A nanobody against an I78 family peptidase inhibitor

Picture an arginine on a helix, with a tyrosine and a valine from a nanobody's CDR3 loop resting against it. That arginine belongs to our target, a peptidase inhibitor I78 family protein from Stenotrophomonas.

Here is the target: MTACATPPPGNGNTPPLAAPAEAGDYNCEKADLSEYKGQQSSPELLEQARRKANARHVRVVKPGMAVTMDYRIDRLTVMLDESGRIDSISCG

And here is our starting nanobody: QVQLQESGGGLVQAGGSLRLSCAASGNIDSILSTGWYRQAPGKEREFVASITFTGRTYYADSVKGRFTISRDNAKNTVYLQMNSLKPEDTAVYYCAVSSEYSVDGRVTYDYWGQGTQVTVSS

Here is the predicted structure of the unmutated complex.
């Protein structure tokens, strides 16, 4: 028995959004987020940081995960240490 | 290093209901979004519904009002309640998870389940 059957590959299609379009200008370039370094990550803290940074997206990266080289002006990237504390937090 | 196990699929008559489950295990503390997709034979995979760790939900137009996505944090399980099923809903349903969330529900999914078959007969 194998539980590790490979799923069909994602074809890269972003599905059409059925939800209403979200309004607003999301530009994370000028946020000062230094206060978050060292704090324990949580849903509430990440959402507070997203709002402060005016970001549309948040991604979380743990040690050992690959980080893409793409830059997203509307994305907050949160790097965690092994204990789940914020090691760095910045736009991109 | 996230494993996803779908369950709850099966054969049901038109107008009936099913509830799909997606249980996550492994390094689950980085999961910020979970989604359901489906693929019928000969068709492209299509989005069905998604939920963020903050509780926001998103639905494809074709399932709005009939399907409900929800999450049980204690069990690390996401559910898709499917009511008023139609033969057109027949497909393999896949759950997927992302280390990303967004205000518009558009994320890249990092891990995918094996899929569970849903068959709706008239």
């Amino acid at each position: 028995m194998t539980a590790c059957a490979t799923p069909p590959p994602g074809n890269g299609n972003t599905p059409p959004l059925a939800a209403p379009a979200e309004a607003g200008d999301y530009n994370c370039e000028k946020a000062d987020l230094s206060e978050y370094k060292g704090q324990q990550s949580s849903p509430e803290l990440l959402e507070q940081a997203r709002r402060k940074a005016n970001a549309r997206h948040v991604r979380v990266v743990k040690p050992g995960m690959a980080v893409t080289m793409d830059y997203r002006i509307d994305r907050l990237t949160v790097m965690l240490d092994e204990s789940g504390r914020i090691d760095s937090i910045s736009c991109g | 290093q996230v494993q996803l196990q779908e369950s709850g699929g099966g054969l049901v008559q038109a107008g009936g209901s099913l509830r799909l489950s997606c249980a996550a295990s492994g390094n689950i503390d980085s999961i910020l979004s979970t989604g359901w997709y489906r693929q019928a034979p000969g068709k492209e995979r299509e989005f069905v519904a998604s939920i963020t760790f903050t509780g926001r939900t998103y639905y494809a137009d074709s399932v709005k009002g009939r399907f409900t996505i929800s999450r049980d944090n204690a069990k690390n399980t996401v559910y898709l309640q499917m009511n008023s099923l139609k033969p057109e809903d027949t497909a393999v349903y896949y759950c997927a998870v992302s280390s990303e969330y967004s205000v518009d529900g558009r994320v890249t999914y990092d891990y995918w389940g094996q899929g569970t078959q849903v068959t709706v007969s008239s």

Every structure today is a computed model, and every binding outcome is a prediction drawn from such models. Numbering runs sequentially along each chain, without an antibody scheme. Each trial makes its swaps in the best design so far, which I call the template.

1. Bearing R106F, the binder is predicted to bind about as strongly as before. Arg106 in CDR3 only grazes the target's Thr14 to Leu17 loop and His57, and phenylalanine grazes just His57. The pose shifts and binder Val103 leaves target Glu22, apparently at little cost. We keep the template.

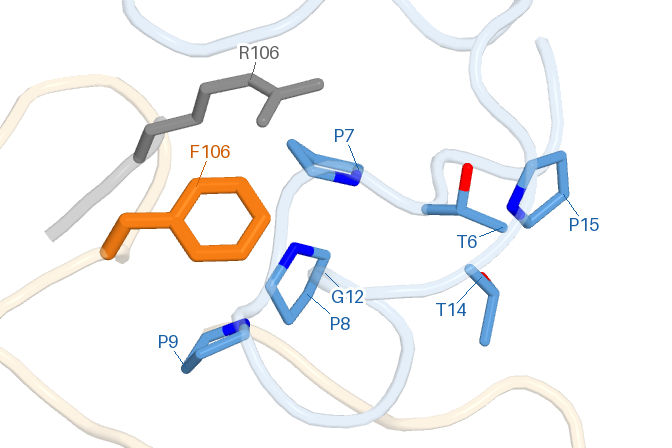
R106F near target Pro8, Thr14 and Pro15, with the old side chain gray, the new one orange and target residues blue. These views use one predicted model apiece and draw its polar contacts as dashes; the text counts only contacts that most of the models share.

2. Following F53W, the modeled complex is about equally stable. Phe53 in CDR2 lies against Pro43 and Leu46 on the target's helix. Tryptophan keeps both and reaches Ser42, but the extra ring surface seems to buy nothing, so phenylalanine stays.

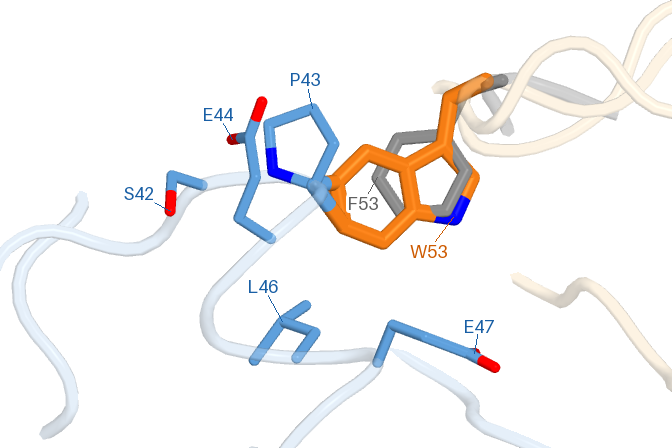
F53W with target Ser42, Pro43 and Leu46.

3. Given L32E and Y101S, the variant is expected to fall far short of the template. Leu32 in CDR1 touches target Val60. Tyr101 in CDR3 hydrogen-bonds to target Glu47, rests on Arg50 and Val58, and pairs backbones with Val58. The variant has no reliable pose. A charge beside valine or the missing ring could be responsible, and we discard both swaps.

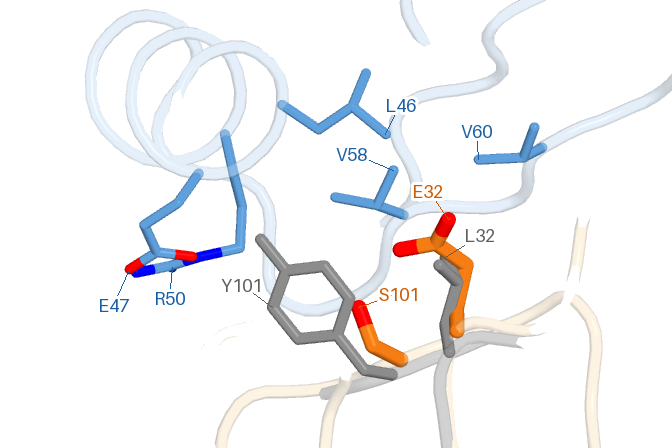
L32E and Y101S with target Glu47, Arg50, Val58 and Val60.

4. Carrying V103D, the binder is impaired in predicted binding. Val103 in CDR3 nestles against target Glu22, Tyr26, Arg50 and Arg56, with a backbone hydrogen bond to Arg56. With aspartate, the model cannot place the binder convincingly. Despite the arginines, this spot probably prefers a nonpolar group, and valine remains.

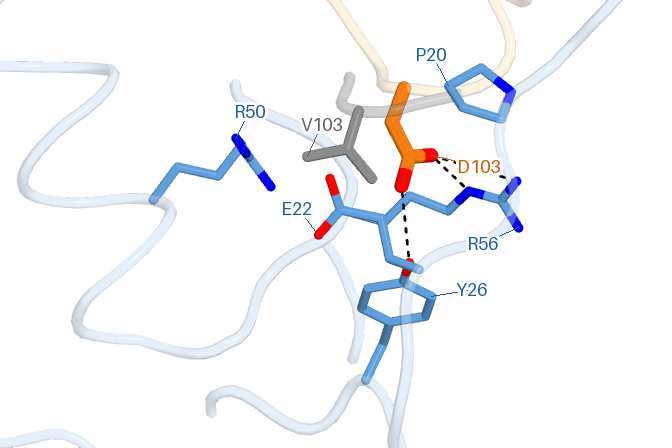
V103D with target Glu22, Tyr26, Arg50 and Arg56.

5. Relative to the template, S99N makes the predicted interaction stronger. Ser99 in CDR3 pairs backbones with target Val60. Asparagine keeps that bond, adds another to the Val60 backbone and touches Met65, plausibly securing the strand's edge. As the pose shifts, binder Ser30, Leu32 and Phe53 gain target Met65, Arg59 and Ser42 respectively, while Val103 loses Glu22. This is our new template.

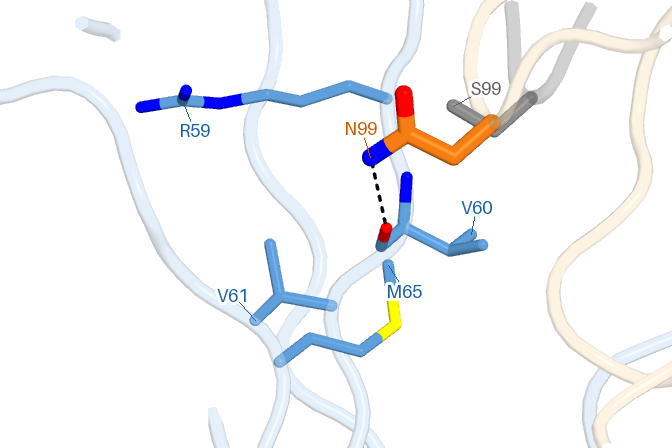
S99N with target Val60 and Met65.

6. Bearing V103L, the binder has essentially unchanged predicted affinity. Leucine reproduces valine's contacts with target Tyr26, Arg50 and Arg56, backbone bond included, so the spot seems to accept a slightly larger aliphatic group. Binder Ser102 gains a hydrogen bond to target His57 while CDR2 sheds some contacts. The template stands.

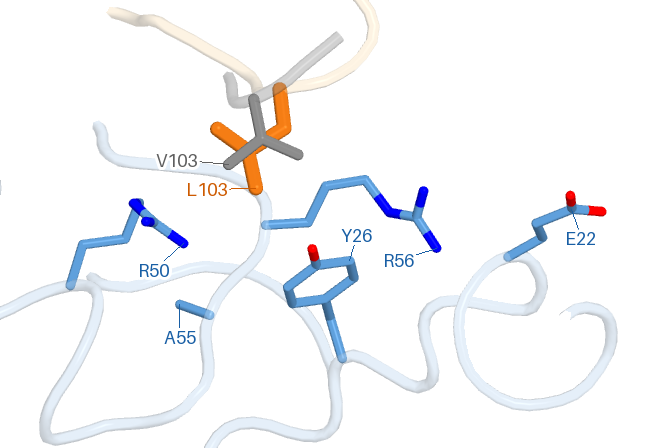
V103L with target Tyr26, Arg50 and Arg56.

7. Following Y101T and R106L, the modeled complex is much less stable. Threonine holds on to target Val58 but loses tyrosine's hydrogen bonds to Glu47 and its contact with Arg50. Leu106 gives up arginine's packing on target Thr14. A new salt bridge from binder Glu100 to target Arg75 does not compensate. I suspect the lost ring, though neither swap is isolated, and neither is kept.

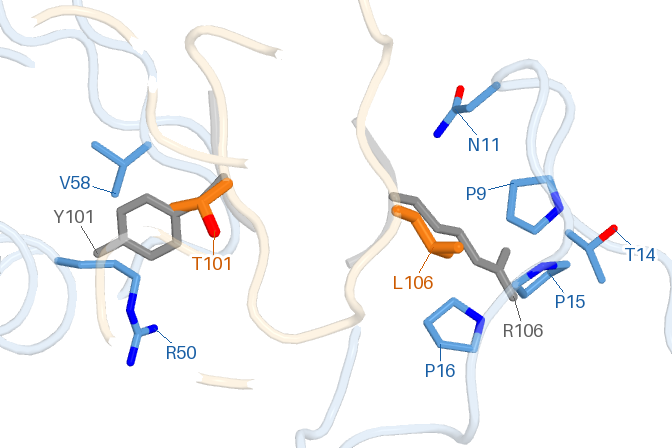
Y101T and R106L with target Thr14, Arg50 and Val58.

8. Given Y101W and D104N, the variant is expected to trail the template by a wide margin, and no dependable pose emerges. Tryptophan is bulkier and lacks tyrosine's hydroxyl, while asparagine removes the charge that pairs Asp104 with target Arg56. Aromatic character alone may be insufficient at 101, but the paired swap leaves that open. We drop both.

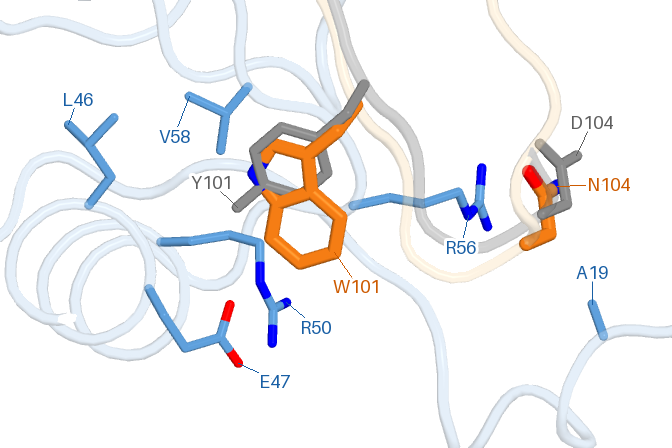
Y101W and D104N with target Glu47, Arg50, Arg56 and Val58.

9. Carrying D110P, the binder is roughly unchanged in predicted binding. Neither aspartate nor proline at this CDR3 position touches the target consistently, which probably explains the tolerance. Binder Tyr58 loses target Ala18, and we stay with the template.

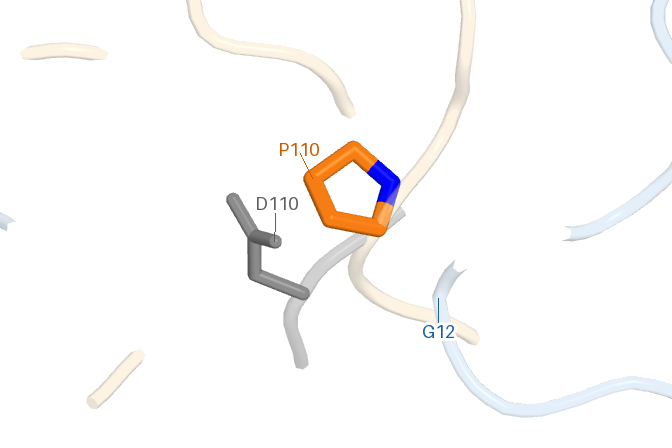
D110P near target Gly12.

10. Relative to the template, S30T with R106T strengthens the predicted interaction. In CDR1, Ser30 touches target Met65, and threonine, one methyl larger, reaches Lys62 too. Thr106 trades arginine's contact with target Thr14 for a hydrogen bond from its own backbone to His57. Either could be helping, and both enter the template.

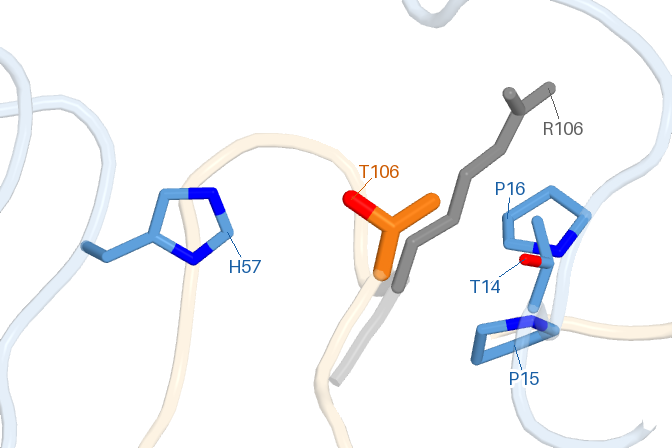
R106T with target Thr14 and His57.

11. Bearing D29Q and Y109Q, the binder is predicted to bind far less strongly. In CDR1, the Asp29 salt bridge to target Lys62 becomes a neutral hydrogen bond. In CDR3, Gln109 loses tyrosine's contact with target Asn13. The pose moves, also costing binder Tyr37 its hold on Asn13 and Tyr101 its bond to the Glu47 backbone. The lost charge pair is one plausible cause, and we keep neither swap.

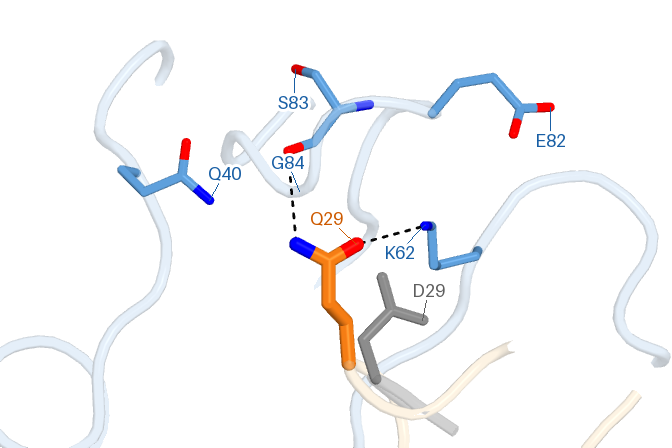
D29Q with target Lys62.

12. Following D104G, the modeled complex is about as stable as before. The salt bridge to target Arg56 gives way to a hydrogen bond from glycine's backbone. In the shifted pose, binder Ser102 bonds to target His57 and Tyr37 releases Asn13. This salt bridge therefore looks dispensable, though the template retains aspartate.

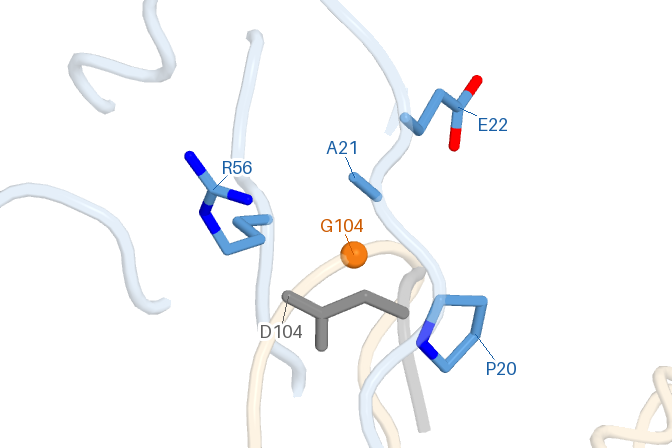
D104G with target Glu22 and Arg56.

13. Given F53I, the variant is expected to surpass the template. Phenylalanine covers target Ser42, Pro43 and Leu46, whereas isoleucine touches only Pro43. The pose shifts, and binder Tyr37 lets go of target Asn13. These losses do not explain the gain; perhaps the smaller side chain lets the binder seat better. Isoleucine joins the template.

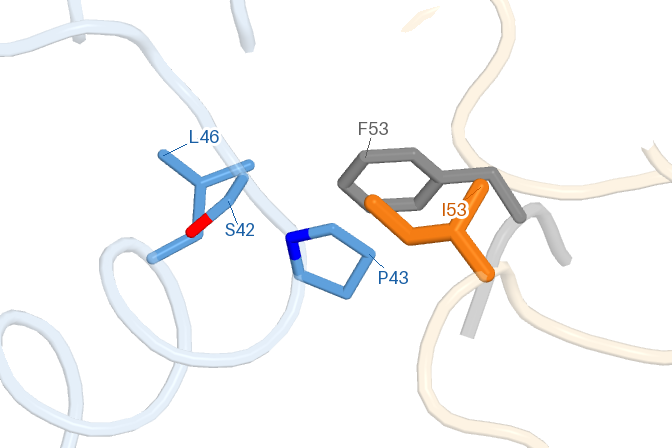
F53I with target Ser42, Pro43 and Leu46.

14. Carrying S102L and D104R, the binder is predicted to bind more weakly. Ser102 rests on target His57, and leucine adds Arg56. Asp104 by now only brushes target Arg56, and arginine brushes it too, along with Ala21 and Glu22. The pose shifts, and binder Glu100 loses target Val58. Added bulk or neighboring positive charges may be at fault, and both swaps go.

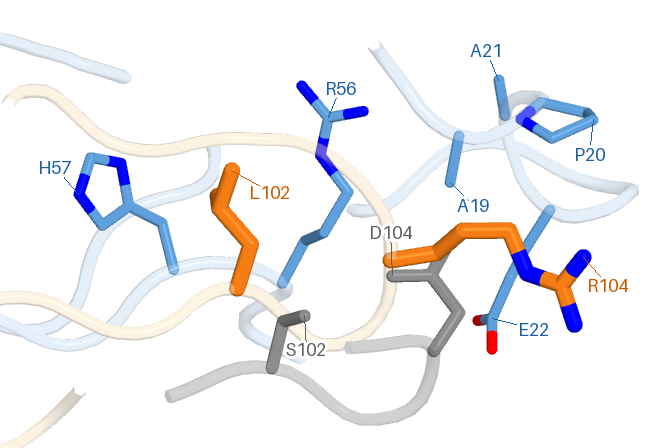
S102L and D104R with target Glu22, Arg56 and His57.

15. Relative to the template, T30I with V103Y weakens the predicted interaction. Ile30 keeps threonine's contacts with target Lys62 and Met65. Tyr103 retains target Tyr26 and Arg56 but loses Arg50, and in the shifted pose binder Asp29 no longer packs against Lys62. The ring may be too large here, though isoleucine could contribute. The template is unchanged.

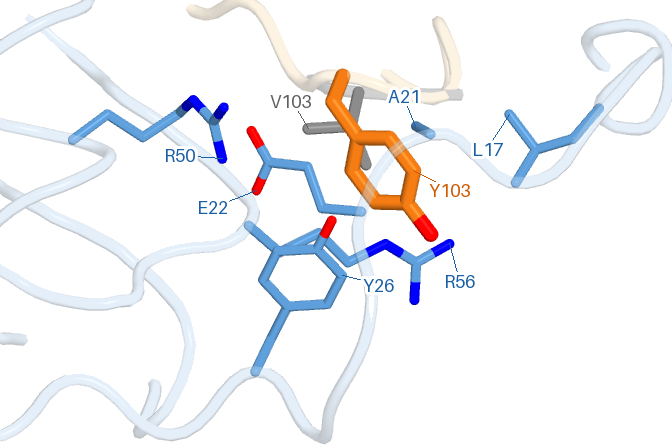
V103Y with target Tyr26, Arg50 and Arg56, the old binder overlaid on the new pose.

16. Bearing S102T and V103A, the binder has much lower predicted affinity. Threonine touches target His57 as serine does. Alanine keeps the backbone bond to target Arg56 but loses valine's packing on Tyr26, Arg50 and Arg56. The pose shifts, separating binder Glu100 from target His57 and Val58. Alanine is probably too small, although threonine may share the blame. We take neither.

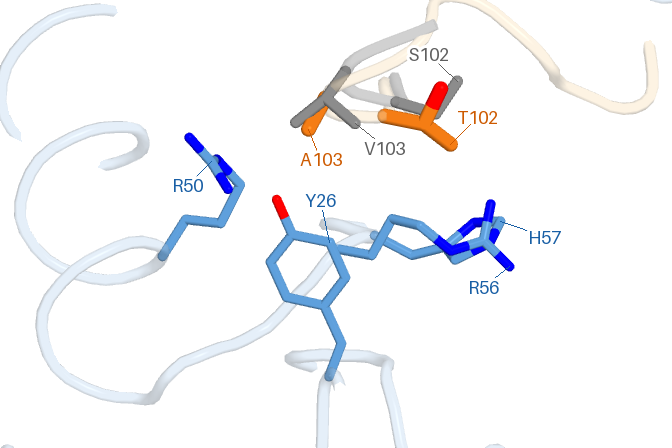
S102T and V103A with target Tyr26, Arg50, Arg56 and His57, the old binder overlaid on the new pose.

Our best design is thus the one from trial 13, carrying S30T, F53I, S99N and R106T. It has a confidently modeled interface and is predicted to bind far better than the start.

Its sequence is: QVQLQESGGGLVQAGGSLRLSCAASGNIDTILSTGWYRQAPGKEREFVASITITGRTYYADSVKGRFTISRDNAKNTVYLQMNSLKPEDTAVYYCAVSNEYSVDGTVTYDYWGQGTQVTVSS

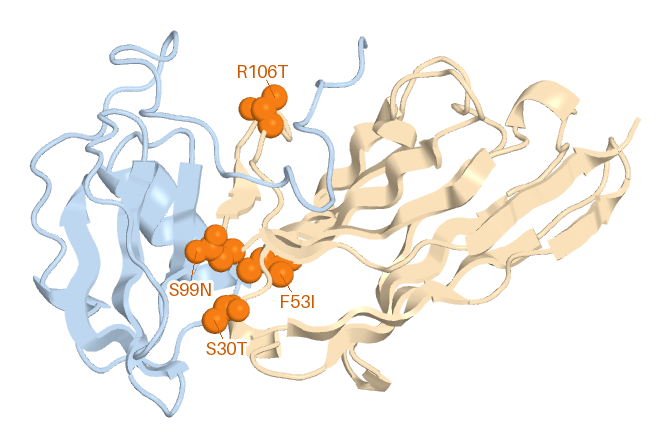
The final complex, target pale blue and binder pale orange, with side chains that differ from the start as orange spheres.

So what does this target want? The predictions favor a CDR3 that pairs backbones with target Arg56, Val58 and Val60, with binder Glu100 and Ser102 against His57. They favor asparagine at binder position 99 for its extra hydrogen bond, tyrosine at 101 to meet target Glu47 and Arg50, and valine or leucine at 103 against target Tyr26 and the arginines.

Around that core, they favor Asp29 opposite target Lys62, a nonpolar Leu32 over target Val60, the threonine pair at 30 and 106, and isoleucine over a ring at 53. Binder position 110 tolerates proline, and 104 tolerates glycine. The models argue against aspartate at 103 and, on evidence from paired swaps only, against replacing Tyr101, neutralizing Asp29, enlarging Ser102, or making 103 tiny or aromatic.